The surface that this binder covers is greasy at its center, where leucine, valine, proline and phenylalanine side chains crowd together. Glutamines, tyrosines and a few charged residues lie around it, along two helices and the loop that leads into them. It belongs to a paired amphipathic helix from Cordyceps militaris, and the binder is an antibody Fv with a heavy-chain and a light-chain variable domain. All structures and binding effects described here were computed; none were measured.

Target sequence: MEKQLAEETPGPGFDPAALNGPLSFVLDVQKRLESQPETYQSFLASFQEYQKALASPDASKDKHLAALRTKVVSLLQDHPDLSKEFEQYFAPNK

Starting binder, both chains: VH: EVKLLESGGGLVQPGGSLKLSCAASGFTFDLFYINWVRQAPGKGLEWIGEIDLLTGTTNYTPSLKDKFIISRDNAKNTLYLQMIKVRSEDTALYYCVRQFKVLYQFLSWGQGTLVTVSA VL: QAVVTQESALTTSPGETVTLTCRSSTGAGALGYGANWVQEKPDHLFTGLIGGMSHRVPGVPARFSGSLIGDKAALTITGAQTEDEAIYFCALRYEDYVVFGGGTKLTVL

In silico complex, binder last:
Amino acid sequence: MEKQLAEETPGPGFDPAALNGPLSFVLDVQKRLESQPETYQSFLASFQEYQKALASPDASKDKHLAALRTKVVSLLQDHPDLSKEFEQYFAPNK
Amino acid sequence: EVKLLESGGGLVQPGGSLKLSCAASGFTFDLFYINWVRQAPGKGLEWIGEIDLLTGTTNYTPSLKDKFIISRDNAKNTLYLQMIKVRSEDTALYYCVRQFKVLYQFLSWGQGTLVTVSA
Amino acid sequence: QAVVTQESALTTSPGETVTLTCRSSTGAGALGYGANWVQEKPDHLFTGLIGGMSHRVPGVPARFSGSLIGDKAALTITGAQTEDEAIYFCALRYEDYVVFGGGTKLTVL
Repeated sequence: MEKQLAEETPGPGFDPAALNGPLSFVLDVQKRLESQPETYQSFLASFQEYQKALASPDASKDKHLAALRTKVVSLLQDHPDLSKEFEQYFAPNK
Repeated sequence: EVKLLESGGGLVQPGGSLKLSCAASGFTFDLFYINWVRQAPGKGLEWIGEIDLLTGTTNYTPSLKDKFIISRDNAKNTLYLQMIKVRSEDTALYYCVRQFKVLYQFLSWGQGTLVTVSA
Repeated sequence: QAVVTQESALTTSPGETVTLTCRSSTGAGALGYGANWVQEKPDHLFTGLIGGMSHRVPGVPARFSGSLIGDKAALTITGAQTEDEAIYFCALRYEDYVVFGGGTKLTVL
């Protein structure tokens, strides 16, 4: 086996599923919503609001995650597969 | 392919100025901040600041605010770190780092550019 | 400015589980933006591992996990490998700025 091939290929034990996560989800949403830029920007803003809310002194992760979930599900109501993907990465035990 | 390439490091005298560049490609602007981070010889990491690639908004470590200016040139896909009145403690490797706006993940690091402040 | 505190050094063995911790001088509220973990290997090679407290950066092996334990962020390596010998930095966000911890040197013997 050539050294060049090994350097261009991820090492032994690489799991392609390791590339899936919050970034791949957001990219999926960006592509699906490319004709709806205001909806996409509202979607991104919801995560910024969530993160900012968790920094408050009385933050409750479960309360703010529930609020994020409600907004994301509403913004993605025509895309239930994307809402399911959101739940995969942002479930309460995450 | 995501690429981050810092340049513009080198030797500079105390009190001088230097402008570092970060050539950035392979990703969309609207999802990311670019951060500048440095590591002095034998030391840990120090966060300098960030720029929102969509809006151009910048933030800095408060104690470093007057020492650095982060900017961008949209036409060249290049980010800059302007260093002002450098001192010997500014000798370090300087990195640009791509940060995902969701969850604030540090995703990609450049290789760094060395700044040496010497009389 | 806030201080982010990590163990200075830890030692583990191949196959063992090791946990590194990260604490803010300002208390647990600083953990709300989620912790980042970054690995430094020789030649100043930096690799992002975890962001948002628990979310692996794409391509990072599953043996690395992030969590909240009490008032600390934690990086756990389950089944440590010899190539995991490195310095591990955590970073915490304080709304509009970030502070790195001093780093933990992990030795794998």

Residues were numbered sequentially along each chain, not by an antibody scheme. In the starting model, heavy-chain Phe100 sat against target Pro22, Leu23 and Val26, with heavy-chain Leu31, Phe32, Val102 and Leu103 on neighboring greasy residues. The light chain added Tyr33, His55 and Pro58. Each design below was compared with the parent sequence, meaning the best one so far.

Computed heavy-chain Asp30Gly vs. the parent sequence: strongly negative for binding. Asp30, in CDR-H1, had hydrogen-bonded to target Gln30, while the model could not place Gly30 with any confidence. Glycine has no side chain with which to make that bond, which may be the cost. The parent sequence was kept.

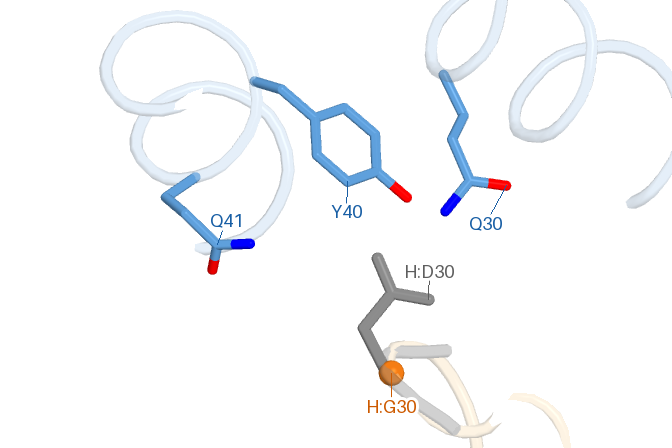
Heavy-chain Asp30Gly, with the old side chain in gray, the new residue in orange and target Gln30, Tyr40 and Gln41 in blue. The close-ups each come from a single predicted structure, whose polar contacts are dashed; the description keeps to bonds found in a majority of the models.

The next entry was the light-chain Pro58Asn variant. Verdict: a severely impaired binder, by prediction. Pro58, in CDR-L2, had rested on target Leu19; with Asn58 the modelled interface became unreliable. A polar asparagine is probably a poorer partner for leucine. The swap was dropped.

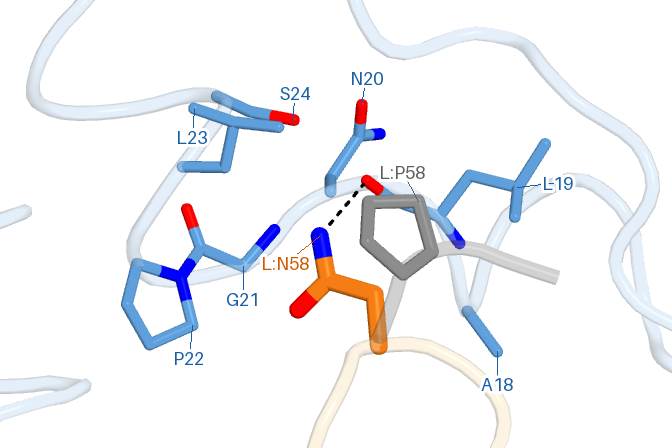
Light-chain Pro58Asn near target Leu19, Leu23 and their neighbors.

In the event of light-chain Tyr33Leu, affinity for the target would probably increase. Tyr33, in CDR-L1, had touched only target Ala55. Leu33 reached Gln51, Leu54 and Ala55 in a slightly different pose, and the backbone of heavy-chain Leu103 gained a hydrogen bond to Gln51. The leucine's greasy side chain plausibly suited Leu54 and Ala55. This design became the new parent sequence.

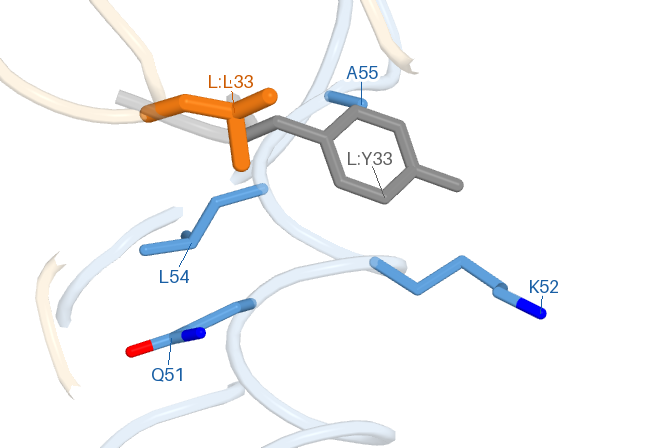
Light-chain Tyr33Leu beside target Gln51, Lys52, Leu54 and Ala55.

When introduced into this binder, heavy-chain Leu31Met was predicted to impair binding to the target badly. Yet the contacts looked no poorer: Met31 kept target Val26 and Leu44 and added Leu27, while heavy-chain Leu107 gained Leu23. Nothing in these contacts explains the drop. The parent sequence stood.

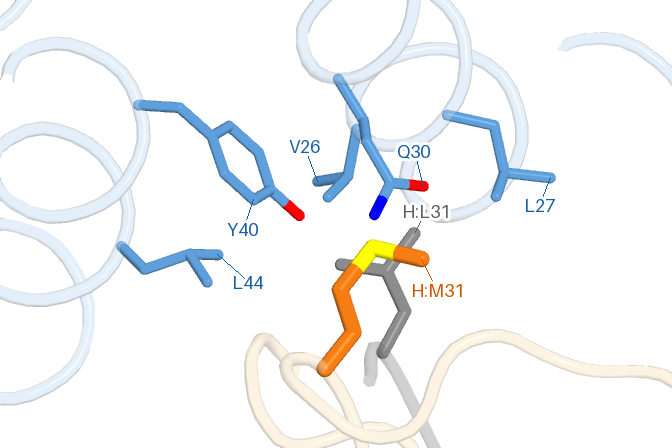
Heavy-chain Leu31Met among target Val26, Leu27, Gln30, Tyr40 and Leu44.

For the variant combining heavy-chain Asp30Gly, Leu31Trp, Val102Ile and Leu103Met, binding to the target probably deteriorated sharply. In the parent sequence, Asp30 bonded to target Gln30, Leu31 lay on Val26 and Leu44, Val102 met Phe47 and Phe90, and Leu103 met Pro22 and Phe90. None of the replacements settled into a dependable position. Gly30 again lacked a side chain to bond with Gln30, but four swaps at once leave the blame unassigned. None was carried forward.

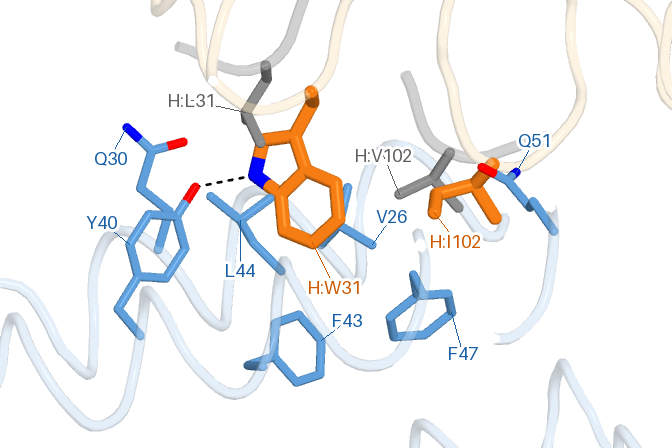
Heavy-chain Leu31Trp and Val102Ile near target Val26, Leu44, Phe47 and Gln51.

With heavy-chain Leu31Ser, Phe32Ile, Phe100Met and Tyr104Gln applied, binding to the target was presumably much reduced. Leu31 had covered target Val26 and Leu44, Phe32 had covered Leu23, Phe100 had covered Pro22, Leu23 and Val26, and Tyr104 had lain on Gln51. The new arrangement could not be modelled reliably. Losing two phenylalanine rings from the greasy center may have hurt, though the swaps were not separated. The parent sequence remained.

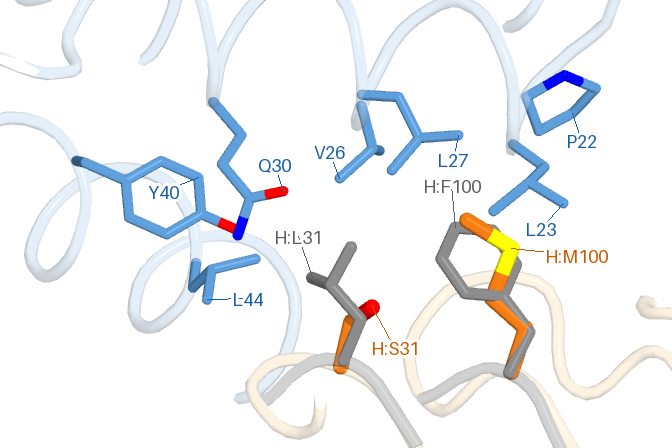
Heavy-chain Leu31Ser and Phe100Met around target Pro22, Leu23, Val26 and Leu44.

Computed heavy-chain Leu31Thr with light-chain Gly32Tyr, Met53Asp and Ser54Asn vs. the parent sequence: positive for binding. Thr31 gave up target Val26 and Leu44 for a hydrogen bond to Tyr40. Light-chain Tyr32 lay on Leu54 and Ala55, where Gly32 had only grazed Leu54. Asp53, replacing a methionine without a steady contact, formed a salt bridge with Lys61, as opposite charges can. Asn54 lost a faint touch on Lys94. Nearby, heavy-chain Tyr33 now bonded to Gln48 and heavy-chain Leu54 lay on Gln41, while Asp30 traded its Gln30 bond for contact with Tyr40. The gain belongs to the group, and all four swaps entered the new parent sequence.

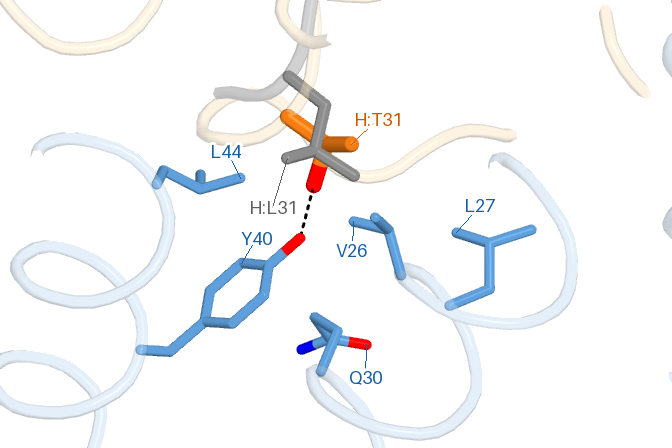
Heavy-chain Leu31Thr near target Val26, Leu27, Gln30, Tyr40 and Leu44.

Next came the heavy-chain Asp30Leu, Thr31Lys, Leu54Thr and Phe100Met variant. Verdict: a severely impaired binder, as modelled. The parent residues had touched Tyr40 (Asp30), bonded to Tyr40 (Thr31), covered Gln41 (Leu54) and filled the patch at Pro22, Leu23 and Val26 (Phe100). No trustworthy interface emerged for their replacements. Methionine again took away the ring of Phe100, a possible cost that this group cannot isolate. The parent sequence was retained.

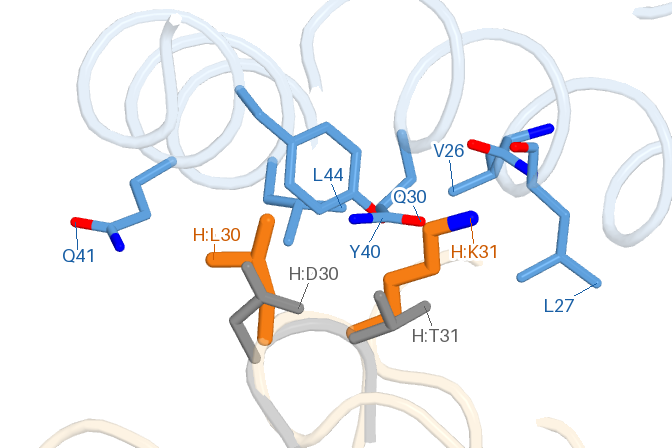
Heavy-chain Asp30Leu and Thr31Lys near target Val26, Tyr40, Gln41 and Leu44.

In the event of heavy-chain Asp30Gln, Leu54Gln and Arg98Asn with light-chain Pro58Ile, affinity for the target would probably decrease. Gln30 still lay on target Tyr40, but Gln54 only brushed Gln41. Arg98 had held a salt bridge with Glu8, which uncharged asparagine could not replace. Pro58 had met Thr9, Leu19 and Leu23; Ile58 moved to Asn20 as the pose shifted, so a greasy side chain alone did not preserve that contact. No single swap can be blamed, and all four were discarded.

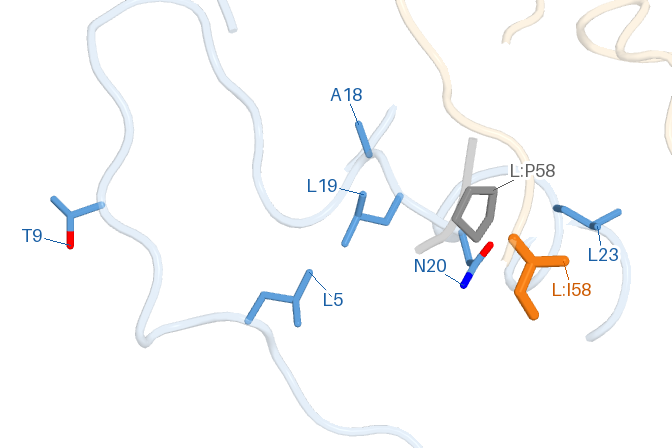
Light-chain Pro58Ile near target Thr9, Leu19, Asn20 and Leu23.

When introduced into this binder, heavy-chain Phe32Ile, Arg98Tyr and Ser108Thr with light-chain Val57Leu were predicted to impair binding to the target severely. Ile32 lost target Leu23, and Leu57 lost Thr9. Tyr98 skimmed Phe14 in place of the salt bridge to Glu8, since tyrosine lacks arginine's positive charge. Thr108 did gain contacts, bonding to the backbone of Gly13 and touching Phe14. The pose moved, and the Thr31 bond to Tyr40 disappeared. The separate effects remain unknown, and the parent sequence was unchanged.

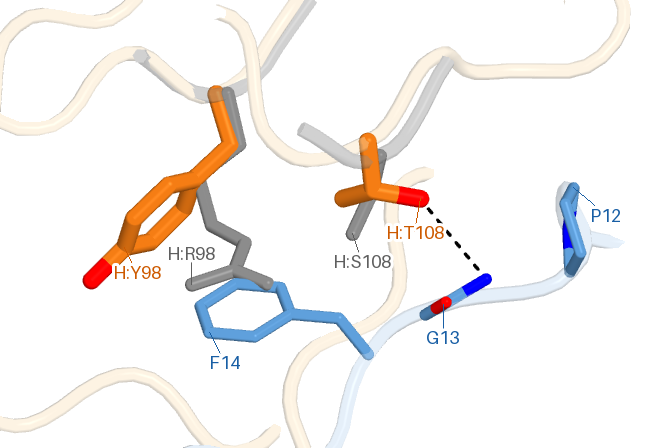
Heavy-chain Arg98Tyr and Ser108Thr by target Pro12, Gly13 and Phe14.

For the heavy-chain Tyr104Arg variant, binding to the target probably improved. Tyr104, in CDR-H3, had only lain against target Gln51; Arg104 kept that contact and added a hydrogen bond, a plausible benefit of pairing two polar side chains. Around it, heavy-chain Thr28 bonded to Gln30 and Val102 gained Val26, although Leu107 lost Leu23. Arg104 joined the parent sequence.

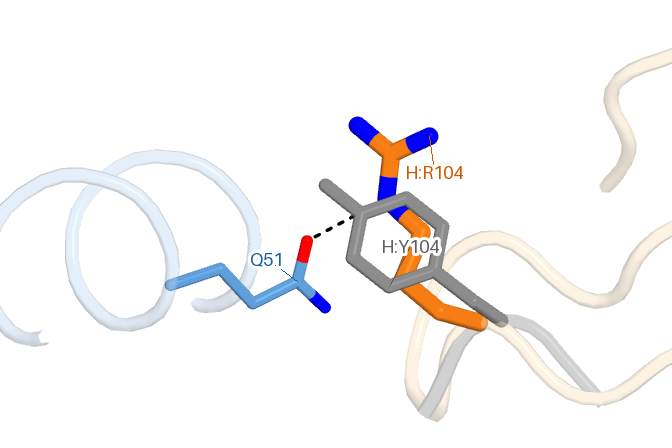
Heavy-chain Tyr104Arg beside target Gln51.

With heavy-chain Phe32Asp and Tyr33Phe plus light-chain Leu33Asp and Asp53Leu applied, binding to the target was presumably far weaker. The parent residues had met target Leu23 (Phe32), Gln48 (Tyr33), Gln51 (light-chain Leu33) and Lys61 (Asp53). The model gave no firm placement for the new ones. Asp32 would put a charge where a ring had met leucine, one likely problem among several. The parent sequence held.

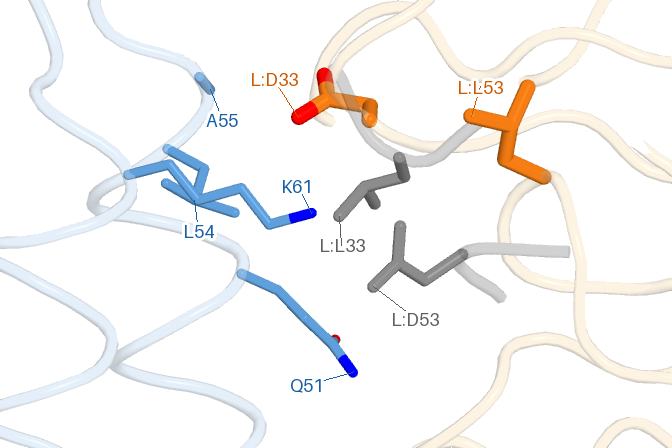
Light-chain Leu33Asp and Asp53Leu near target Gln51, Leu54, Ala55 and Lys61.

Computed heavy-chain Tyr33Met vs. the parent sequence: roughly flat for binding. Tyr33 had hydrogen-bonded to target Gln48, and Met33 made no lasting contact. That bond therefore seems to have contributed little. The swap was not adopted.

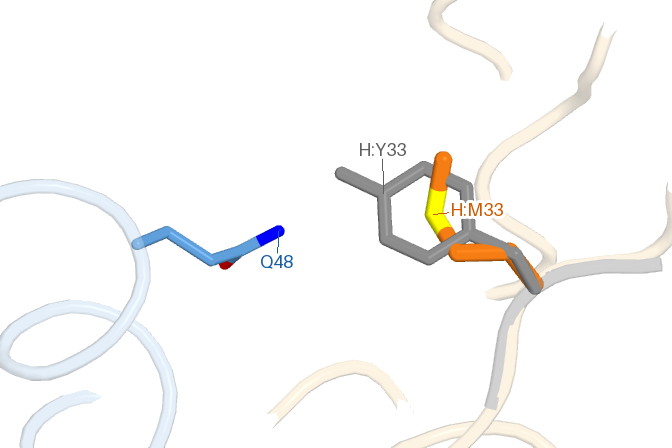
Heavy-chain Tyr33Met near target Gln48.

Then came the heavy-chain Thr28Trp variant. Verdict: an approximately equivalent binder, by prediction. Trp28 both bonded to and lay on target Gln30, just as Thr28 had, which fits the small effect. The backbone of heavy-chain Glu1 also gained a bond to Glu7. Thr28 stayed in the parent sequence.

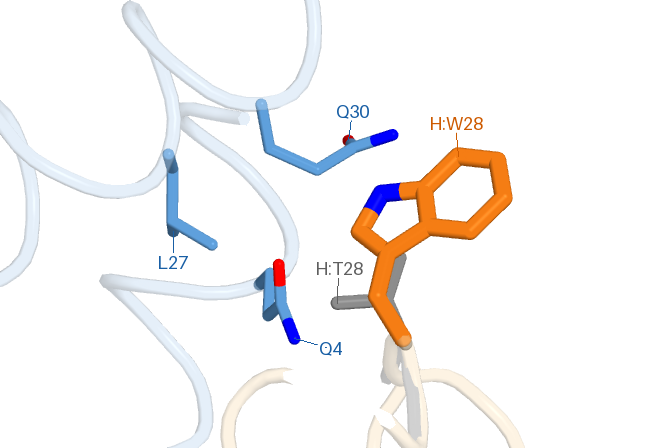
Heavy-chain Thr28Trp near target Gln4, Leu27 and Gln30.

In the event of heavy-chain Asp52Asn, affinity for the target would probably stay about the same. Asp52, in CDR-H2, had merely grazed target Gln48, and Asn52 held no steady contact, so there was little to lose. The parent sequence kept its aspartate.

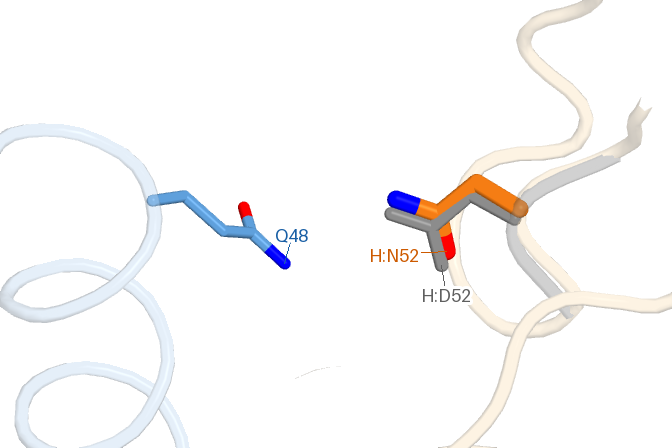
Heavy-chain Asp52Asn near target Gln48.

When introduced into this binder, heavy-chain Asp30Asn, Thr31Leu and Arg104Phe with light-chain Asp53Met were predicted to impair binding to the target. Asn30 kept only light touches where Asp30 had bonded to target Gln41. Leu31 regained Val26 and Leu44 but gave up the Tyr40 bond. Phe104 lost Gln51, and uncharged Met53 could not keep the salt bridge to Lys61. These losses may add up, but their shares are unknown. All four swaps were rejected.

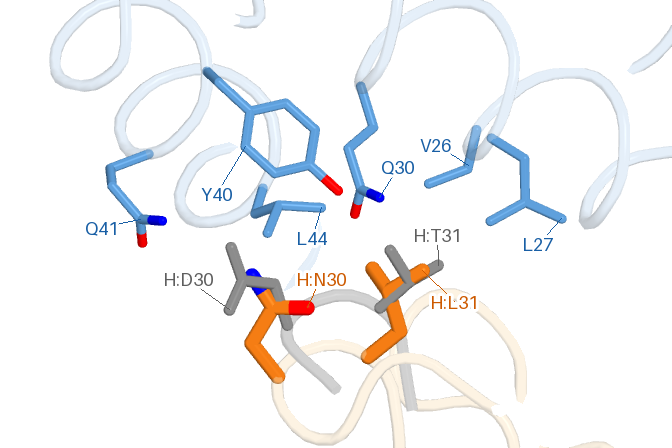
Heavy-chain Asp30Asn and Thr31Leu near target Val26, Gln30, Tyr40, Gln41 and Leu44.

The best design overall was therefore the one that Tyr104Arg completed. It carried heavy-chain Leu31Thr and Tyr104Arg with light-chain Gly32Tyr, Tyr33Leu, Met53Asp and Ser54Asn, and was predicted to bind far better than the starting binder.

Final binder, both chains: VH: EVKLLESGGGLVQPGGSLKLSCAASGFTFDTFYINWVRQAPGKGLEWIGEIDLLTGTTNYTPSLKDKFIISRDNAKNTLYLQMIKVRSEDTALYYCVRQFKVLRQFLSWGQGTLVTVSA VL: QAVVTQESALTTSPGETVTLTCRSSTGAGALYLGANWVQEKPDHLFTGLIGGDNHRVPGVPARFSGSLIGDKAALTITGAQTEDEAIYFCALRYEDYVVFGGGTKLTVL

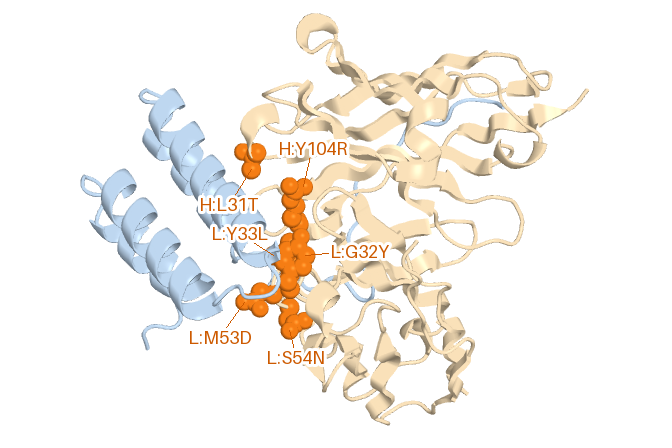
The whole final complex, with the target in pale blue, the binder in pale orange and the side chains that differ from the start as orange spheres.

What did this target want from a binder? The predictions favored greasy side chains over its center: heavy-chain Phe100 on target Pro22, Leu23 and Val26, Phe32 on Leu23, and Val102 and Leu103 reaching Phe90. Every group that replaced Phe32 or Phe100 fared far worse, though neither was tested alone. On the light chain, Leu33 was favored over tyrosine in a single swap, and Pro58 was best left alone: asparagine failed by itself, and isoleucine failed within a group.

Around that center, the predictions favored polar and charged side chains matched to their partners. Heavy-chain Arg104 suited Gln51, as its own swap showed. Light-chain Asp53 facing Lys61 and heavy-chain Arg98 facing Glu8 looked valuable, but the evidence came only from groups. Heavy-chain Asp30 was best kept, since glycine failed alone and every other replacement sat in a losing group. At heavy-chain position 31, threonine bonding to Tyr40 arrived with a winning group, while methionine failed alone despite good contacts.

The predictions advised against removing charges that face an opposite charge, placing a charge against Leu23, or trusting contact lists alone. Heavy-chain positions 28, 33 and 52 tolerated the single swaps tried there, so they appear to offer more freedom than gain.